User: What surface does this nanobody cover on its target, a glycoside hydrolase family 43 C-terminal domain-containing protein from Brumimicrobium?

Target: MKNNIKLLFSVLSLVFIFTACNKYEEGPKFSLLTKKARVSGTWKLEKTIDADGTVEYHNDTERMTIEKDGTVKLTEDGFSINGRWEFISDKEAISFIISVFGESVVENFTILRLKNKELWLKDSDGTQSHFAAV

Starting nanobody: QVQLVESGGGLVQPGGSLRLSCAASRSLDEPKAAGWYRQAPGKERESVASHRSGGIIRYADSVKGRFTISRDNAKNTVYLQMNSLKPEDTAVYYCTTLGKDFALLSWGQGTQVTVSS

A model of the two together, with the target as the first chain:
């Protein structure tokens, strides 16, 4: 009886732990899923701001699709270029590795803003790119 | 947004030559990559020739020794010199650039190259 009750509680604890992890998977990993989940999605460029403050507005069909599995796709009028992405610098920056012309092109950006509808990136020259969720 | 305009395509006999031009609407100060794709009927687009920052040039194996990519930065123009053309070079040729912020992925409308007797 005691051993059976102990085993039952142990099994229930394991079941609750596994059930809680599965059910609350987003909860315990909320901060990580939140940032990865926020950056994941389809983005359009709305404007750039050069280091001298010059603003250029964009109204085109270019799309950047970031996936949670670490893939990224750049699309323009049915043409797509694929790549990978990862957070760097303790998740304060993002690295893109784009495959173009059979070669890899790497570009790193500081993340200035990451919200549900806004992604602002700054390159090493100080140019900001402001994306909106599509 | 940079606009790219390709020109110089046409109909040519096997063994002939064409020079493709890709004019950019504004200066591309140090794009990550610029070059040429082509798409033949019923085939996927394929890389032909590229010019990267740092002066690195690459060719597809099928065009090495026959095609030459070059750039005139003063004219914001990328060229593809195509010599010893073959029927399998028949395709629409697209100029493509990738800018620093990836929001400058650009290509033109394409120019038809037809190599036929």
């Amino acid at each position: 009886m005691k051993n059976n009750i102990k085993l039952l509680f142990s099994v229930l604890s394991l079941v609750f732990i596994f059930t809680a992890c599965n059910k609350y998977e987003e909860g315990p990993k909320f901060s990580l899923l939140t940032k990865k989940a926020r950056v994941s999605g389809t983005w359009k460029l709305e404007k750039t701001i050069d280091a001298d403050g010059t603003v250029e507005y964009h109204n085109d069909t270019e799309r950047m699709t970031i996936e949670k599995d670490g893939t990224v796709k750049l699309t323009e009028d049915g043409f797509s270029i694929n790549g990978r992405w990862e957070f760097i610098s303790d998740k304060e920056a993002i690295s893109f590795i784009i495959s173009v012309f059979g070669e890899s092109v790497v570009e790193n950006f500081t993340i200035l803003r990451l919200k549900n509808k806004e992604l602002w990136l700054k390159d090493s020259d100080g140019t900001q790119s402001h994306f909106a969720a599509v | 947004q940079v606009q790219l305009v390709e020109s110089g395509g046409g109909l040519v006999q096997p063994g002939g030559s064409l020079r493709l031009s890709c004019a950019a609407s504004r200066s591309l100060d140090e794009p990550k990559a610029a070059g040429w794709y082509r798409q033949a009927p019923g085939k996927e687009r394929e890389s032909v020739a590229s010019h990267r920052s740092g002066g690195i040039i690459r060719y597809a194996d099928s065009v090495k020794g026959r095609f030459t990519i070059s750039r005139d930065n003063a004219k914001n123009t990328v060229y593809l010199q195509m010599n010893s053309l073959k029927p399998e070079d028949t395709a629409v040729y697209y100029c493509t650039t990738l800018g620093k912020d990836f929001a400058l992925l650009s290509w033109g409308q394409g120019t038809q190259v037809t190599v036929s007797s």

Advisor: It covers strands bearing hydrophobic target residues such as L74, I81, F96, I98 and F109, along with the loop residue F101 and acidic E56, E62, E103 and E107. Numbering is sequential along each chain, not by an antibody scheme. All structures and binding effects here are computed from modelled interfaces, not measured.

User: What do A34P, F102K, L104G and L105K do together?

Advisor: Predicted binding is far weaker. In the starting CDR3, F102 rests against target F96, I98, E107 and F109, and L105 against target L74 and I81. Lysines probably suit these largely nonpolar sites poorly, but the variant has no reliable pose.

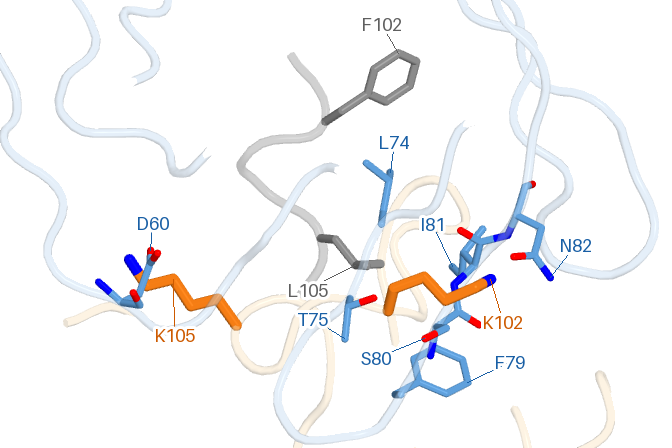
F102K and L105K laid onto the earlier pose near target L74 and I81, with old side chains gray, new ones orange and target residues blue. Only one of the repeated predictions is pictured each time, with dashes for its possible hydrogen bonds; the text counts only contacts that most of the models share.

User: How about L98E, F102Y and L105F?

Advisor: This variant is predicted to bind far worse. Binder L98 originally meets target I98 and V105, where a carboxylate could be costly to bury. The new contacts are too uncertain to confirm that.

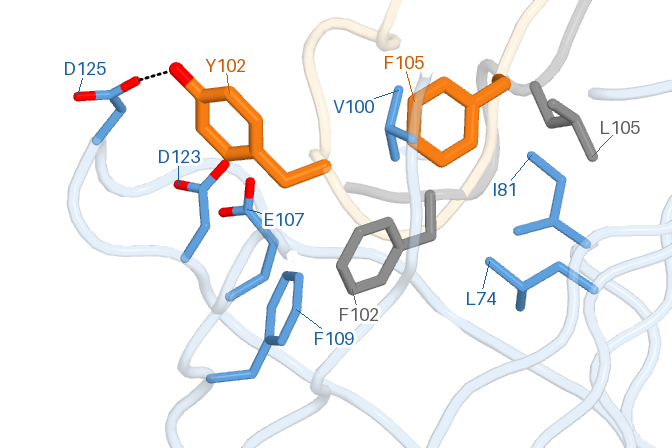
L105F and F102Y with target L74, I81 and F109.

User: And L104K alone?

Advisor: It is predicted to bind worse. Binder L104 only grazes target E62, and the variant cannot be placed confidently, so the contacts offer no explanation.

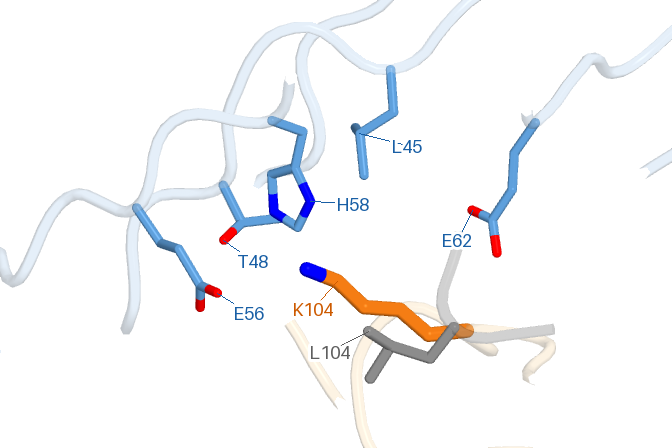
L104K laid onto the earlier pose near target H58 and E62.

User: What about A33T, F102R and L104F?

Advisor: Predicted binding is weaker. The substitutions alter binder A33, which touches target F101, and remove the well-packed ring at binder 102. With no dependable pose, the cause stays open.

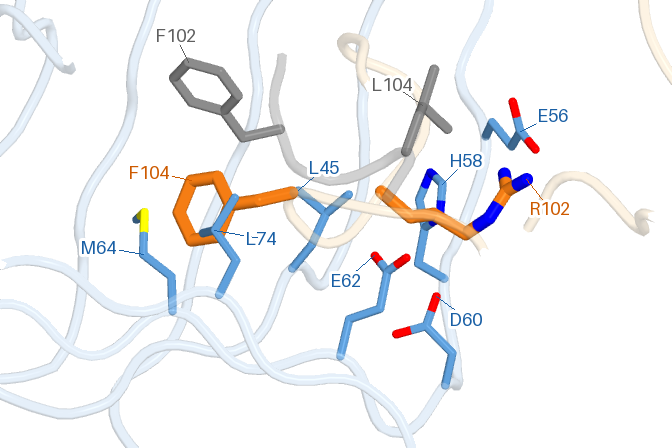
F102R and L104F laid onto the earlier pose near target L45, E62 and L74.

User: What comes of A33I, A103L and L105I?

Advisor: The variant is predicted to bind better and becomes the working design. Binder I33 keeps target F101 and adds E103, while L103 trades target L45 for M64 and F131. I105 loses a backbone hydrogen bond to target E62 but extends beyond L74 and I81 to T75, E76 and F79. Broader packing may explain the joint gain.

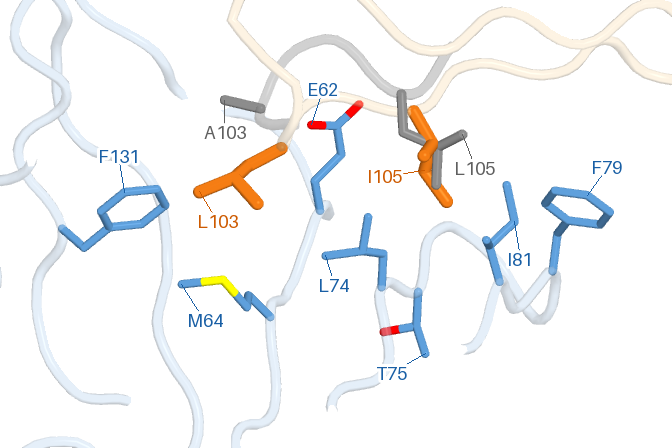
L105I and A103L with target M64, L74, I81 and F131.

User: Does K100R matter?

Advisor: Predicted binding is about the same, so lysine stays. Its salt bridge to target D125 dwindles to a glancing contact with arginine, suggesting that the bridge contributes little.

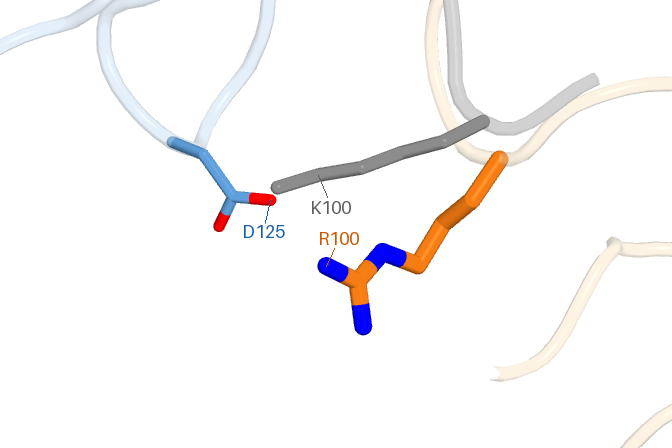
K100R with target D125.

User: What about K32R, R52G, L98F and L104R?

Advisor: Together they are predicted to bind worse, in a shifted pose. G52 forfeits a salt bridge to target E103 and a hydrogen bond to the S104 backbone, and binder Y37 loses its hydrogen bond to target F101. R32 still pairs with target E107, F98 moves from target V105 to I81 and V100, and R104 keeps target L45 but not E62. The lost polar bonds may be responsible.

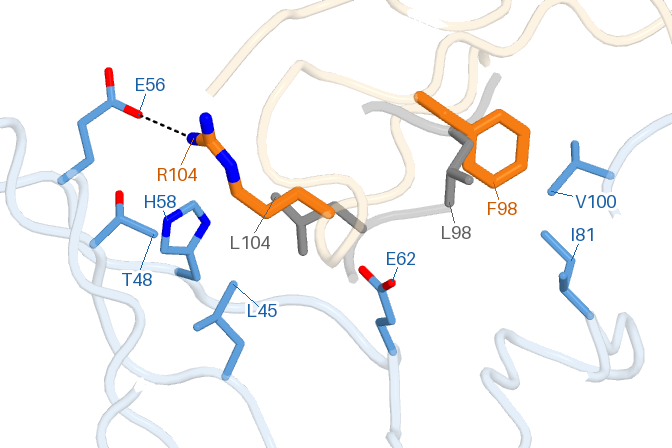
L104R and L98F with target L45, I81 and V100.

User: And G99N, K100R, D101S and L104K?

Advisor: Predicted binding is stronger, making this the working design. Binder D101 sat near the like-charged target D123; serine instead hydrogen-bonds to it and contacts T127 and S129. K104 leaves target L45 and forms a salt bridge with D60. N99 makes no steady contact, and R100 gives up the bridge to target D125.

The pose also shifts, leaving binder F102 on target L45, T48 and H58, and binder L103 on target F96, E107 and F109. Better charge matching plausibly helps, though L104K was unfavorable alone, so context seems to matter.

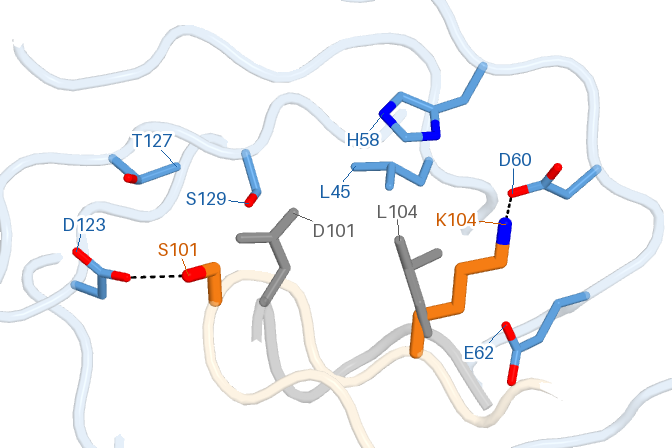
D101S and L104K with target D60, E62 and D123.

User: How do G35P, S50L and F102Y fare?

Advisor: They weaken predicted binding. Y102 loses the phenylalanine's hold on target L45, T48 and H58, and P35 no longer brushes target F101. L50 adds target V100, but salt bridges to target E56 and E107 disappear elsewhere. No single substitution can be blamed.

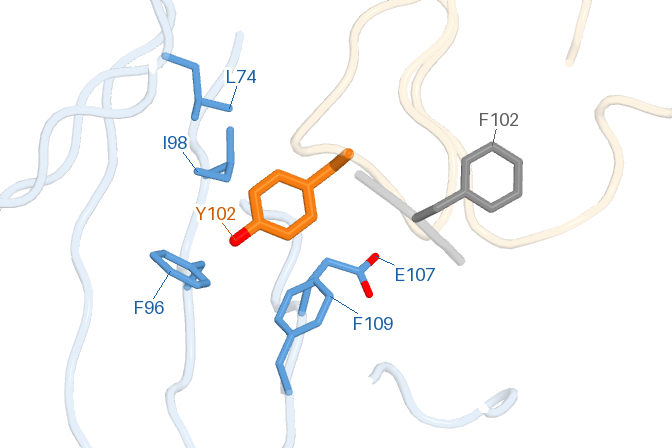
F102Y, with the old binder laid onto the new pose, near target F96 and F109.

User: What about T96F, L98E and L103V?

Advisor: Predicted binding is much weaker, with no trustworthy pose. Binder T96 lay against target F101, L98 against target V105, and L103 against target F96 and F109. Changing size or charge at all these sites probably disrupts their packing.

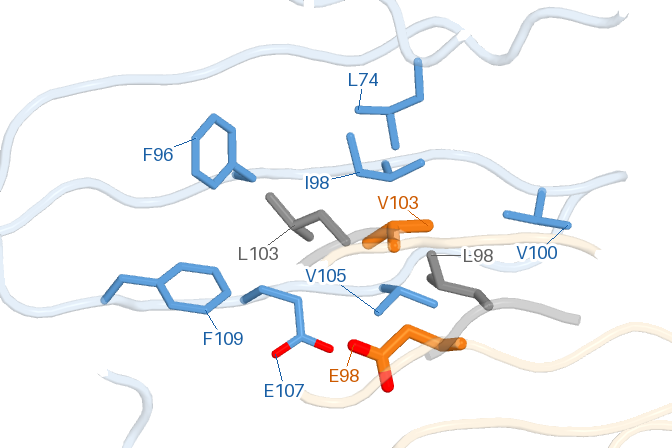
L103V and L98E with target F96, V105 and F109.

User: And R58N alone?

Advisor: Predicted binding is essentially unchanged, and arginine stays. A hydrogen bond replaces the salt bridge to target E103, so a neutral polar partner appears sufficient here.

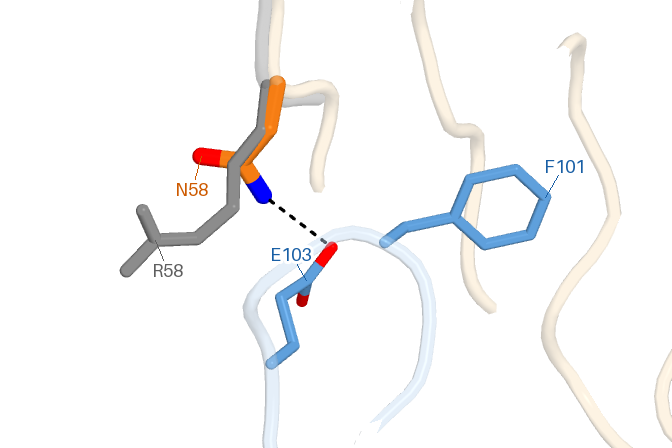
R58N with target F101 and E103.

User: What follows from R26V, S101Y, F102E and L103W?

Advisor: The variant is predicted to bind far worse. V26 loses the salt bridge to target E56, Y101 exchanges hydrogen bonds with target D123 and S129 for contact with D125, and E102 scarcely reaches the target. W103 adds target L74 and I98, apparently without making up for those losses.

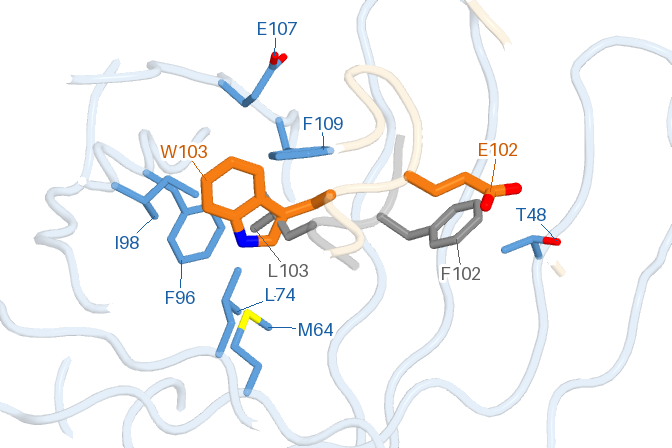
L103W and F102E with target T48, L74, F96 and I98.

User: How about R26P, R58K, S101A and L103A?

Advisor: Predicted binding is weaker. Salt bridges to target E56 and E103 go with the arginines, A101 loses serine's hydrogen bonds, and A103 falls short of target F96 and F109. A new bridge from binder K104 to target E62 seems not to compensate.

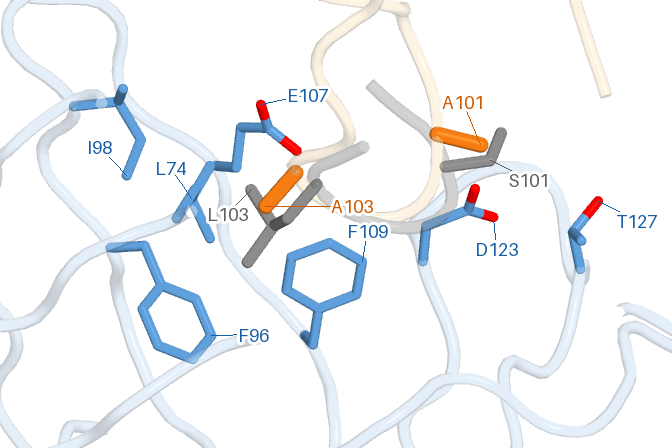
L103A and S101A with target F96, F109 and D123.

User: What does L98F do alone?

Advisor: It is predicted to bind far better and joins the working design. Leucine contacted only target V105, whereas the ring also reaches L74, I81, I98 and V100. Filling this hydrophobic patch apparently outweighs the loss of binder K32's salt bridge to target E107. The same substitution appeared in a variant with weaker predicted binding, where its companions or the different pose may have masked its value.

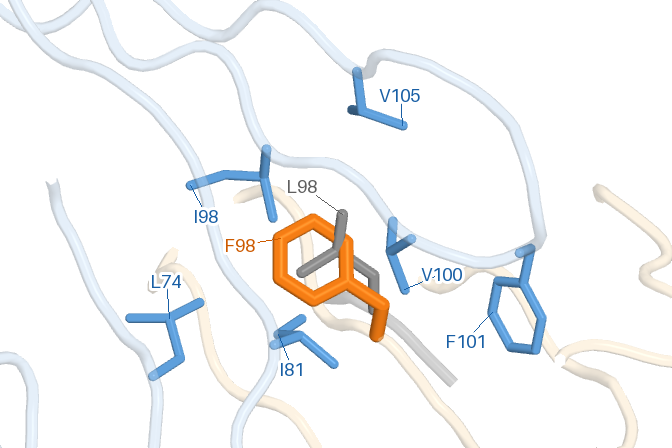
L98F with target L74, I81, I98, V100 and V105.

User: And T96V, F98D and L103F?

Advisor: Predicted binding is far weaker. Aspartate replaces the ring on that hydrophobic patch with a small charged group, a likely cause. However, the binder residues facing target F101, F96 and F109 change too, and the pose is unresolved.

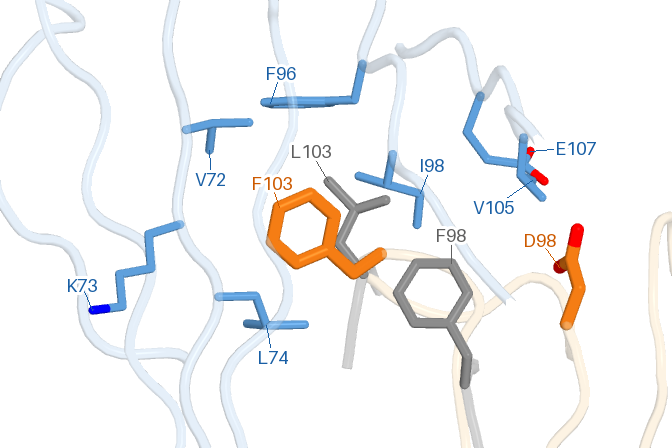
L103F and F98D with target L74, F96 and I98.

User: What about I33V, R52S, R58P and I105V?

Advisor: This combination is predicted to bind worse. V33 retains target F101 and V105 retains target E62 and I81, but both salt bridges to target E103 vanish. Since R58N was tolerated, losing R52, losing both bridges or introducing proline may be the cost.

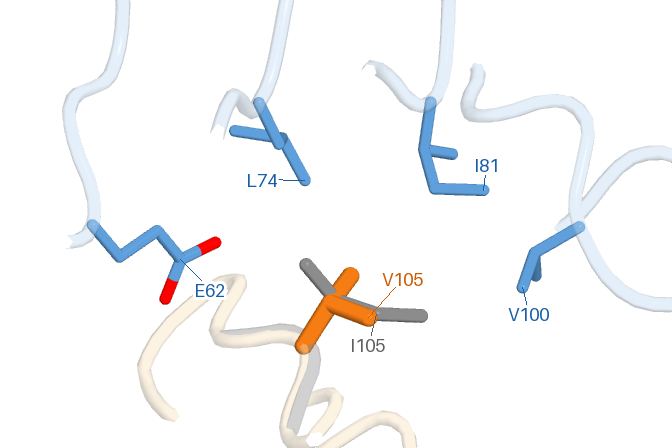
I105V with target E62, L74 and I81.

User: How do T96Y, L103R, K104H and I105H fare?

Advisor: Predicted binding is much weaker, and the pose moves. R103 leaves target F96 and F109 for T48, D50 and T127. H104 loses target H58, D60 and E62, and H105 only skims the surface. Y96 adds target I81 and V100, but dislodging CDR3 probably costs more.

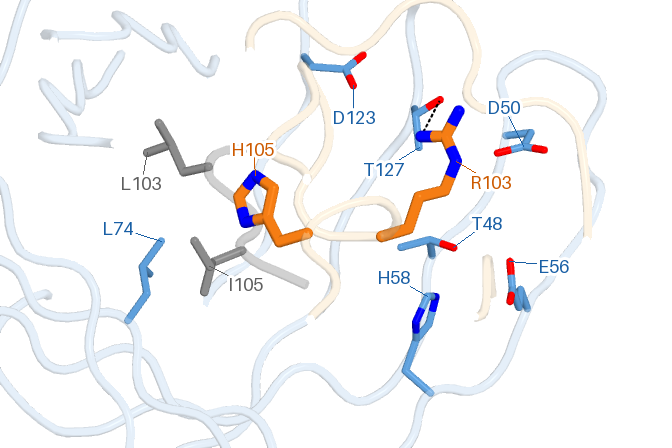
L103R and I105H, with the old binder laid onto the new pose, near target D50, L74 and T127.

User: Which design is best overall?

Advisor: The working design, carrying A33I, L98F, G99N, K100R, D101S, A103L, L104K and L105I, is predicted to bind far better than the start, with a confidently modelled interface.

Final nanobody: QVQLVESGGGLVQPGGSLRLSCAASRSLDEPKIAGWYRQAPGKERESVASHRSGGIIRYADSVKGRFTISRDNAKNTVYLQMNSLKPEDTAVYYCTTFNRSFLKISWGQGTQVTVSS

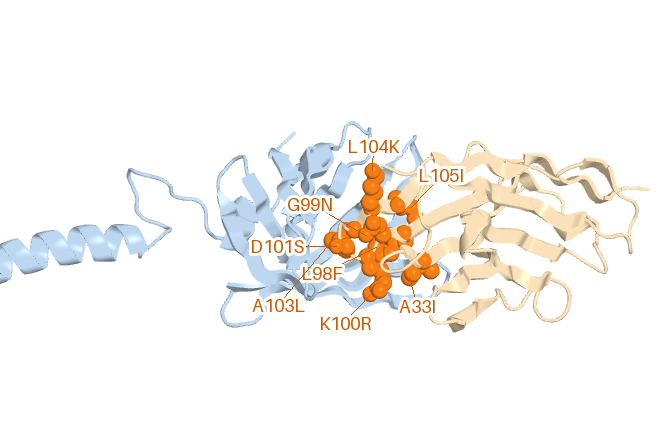
The final complex, with the target pale blue, the binder pale orange and side chains that differ from the start as orange spheres.

User: What does this target want from a binder?

Advisor: The predictions favor a hydrophobic CDR3 core. The clearest evidence is for phenylalanine at 98, covering target L74, I81, I98, V100 and V105. Combined substitutions also support phenylalanine at 102, leucine at 103 and isoleucine at 105, while binder I33, Y37, S47, S50 and T96 surround target F101.

Around that core, they favor positive or hydrogen-bonding partners for the target's acids: binder R26 for E56, R52 for E103, S101 for D123 and, in this pose, K104 for D60. Binder position 58 tolerates asparagine, and 100 accepts lysine or arginine. They disfavor variants that put charge at 98, 102 or 103, shrink 103, make 105 polar or strip away several salt bridges together.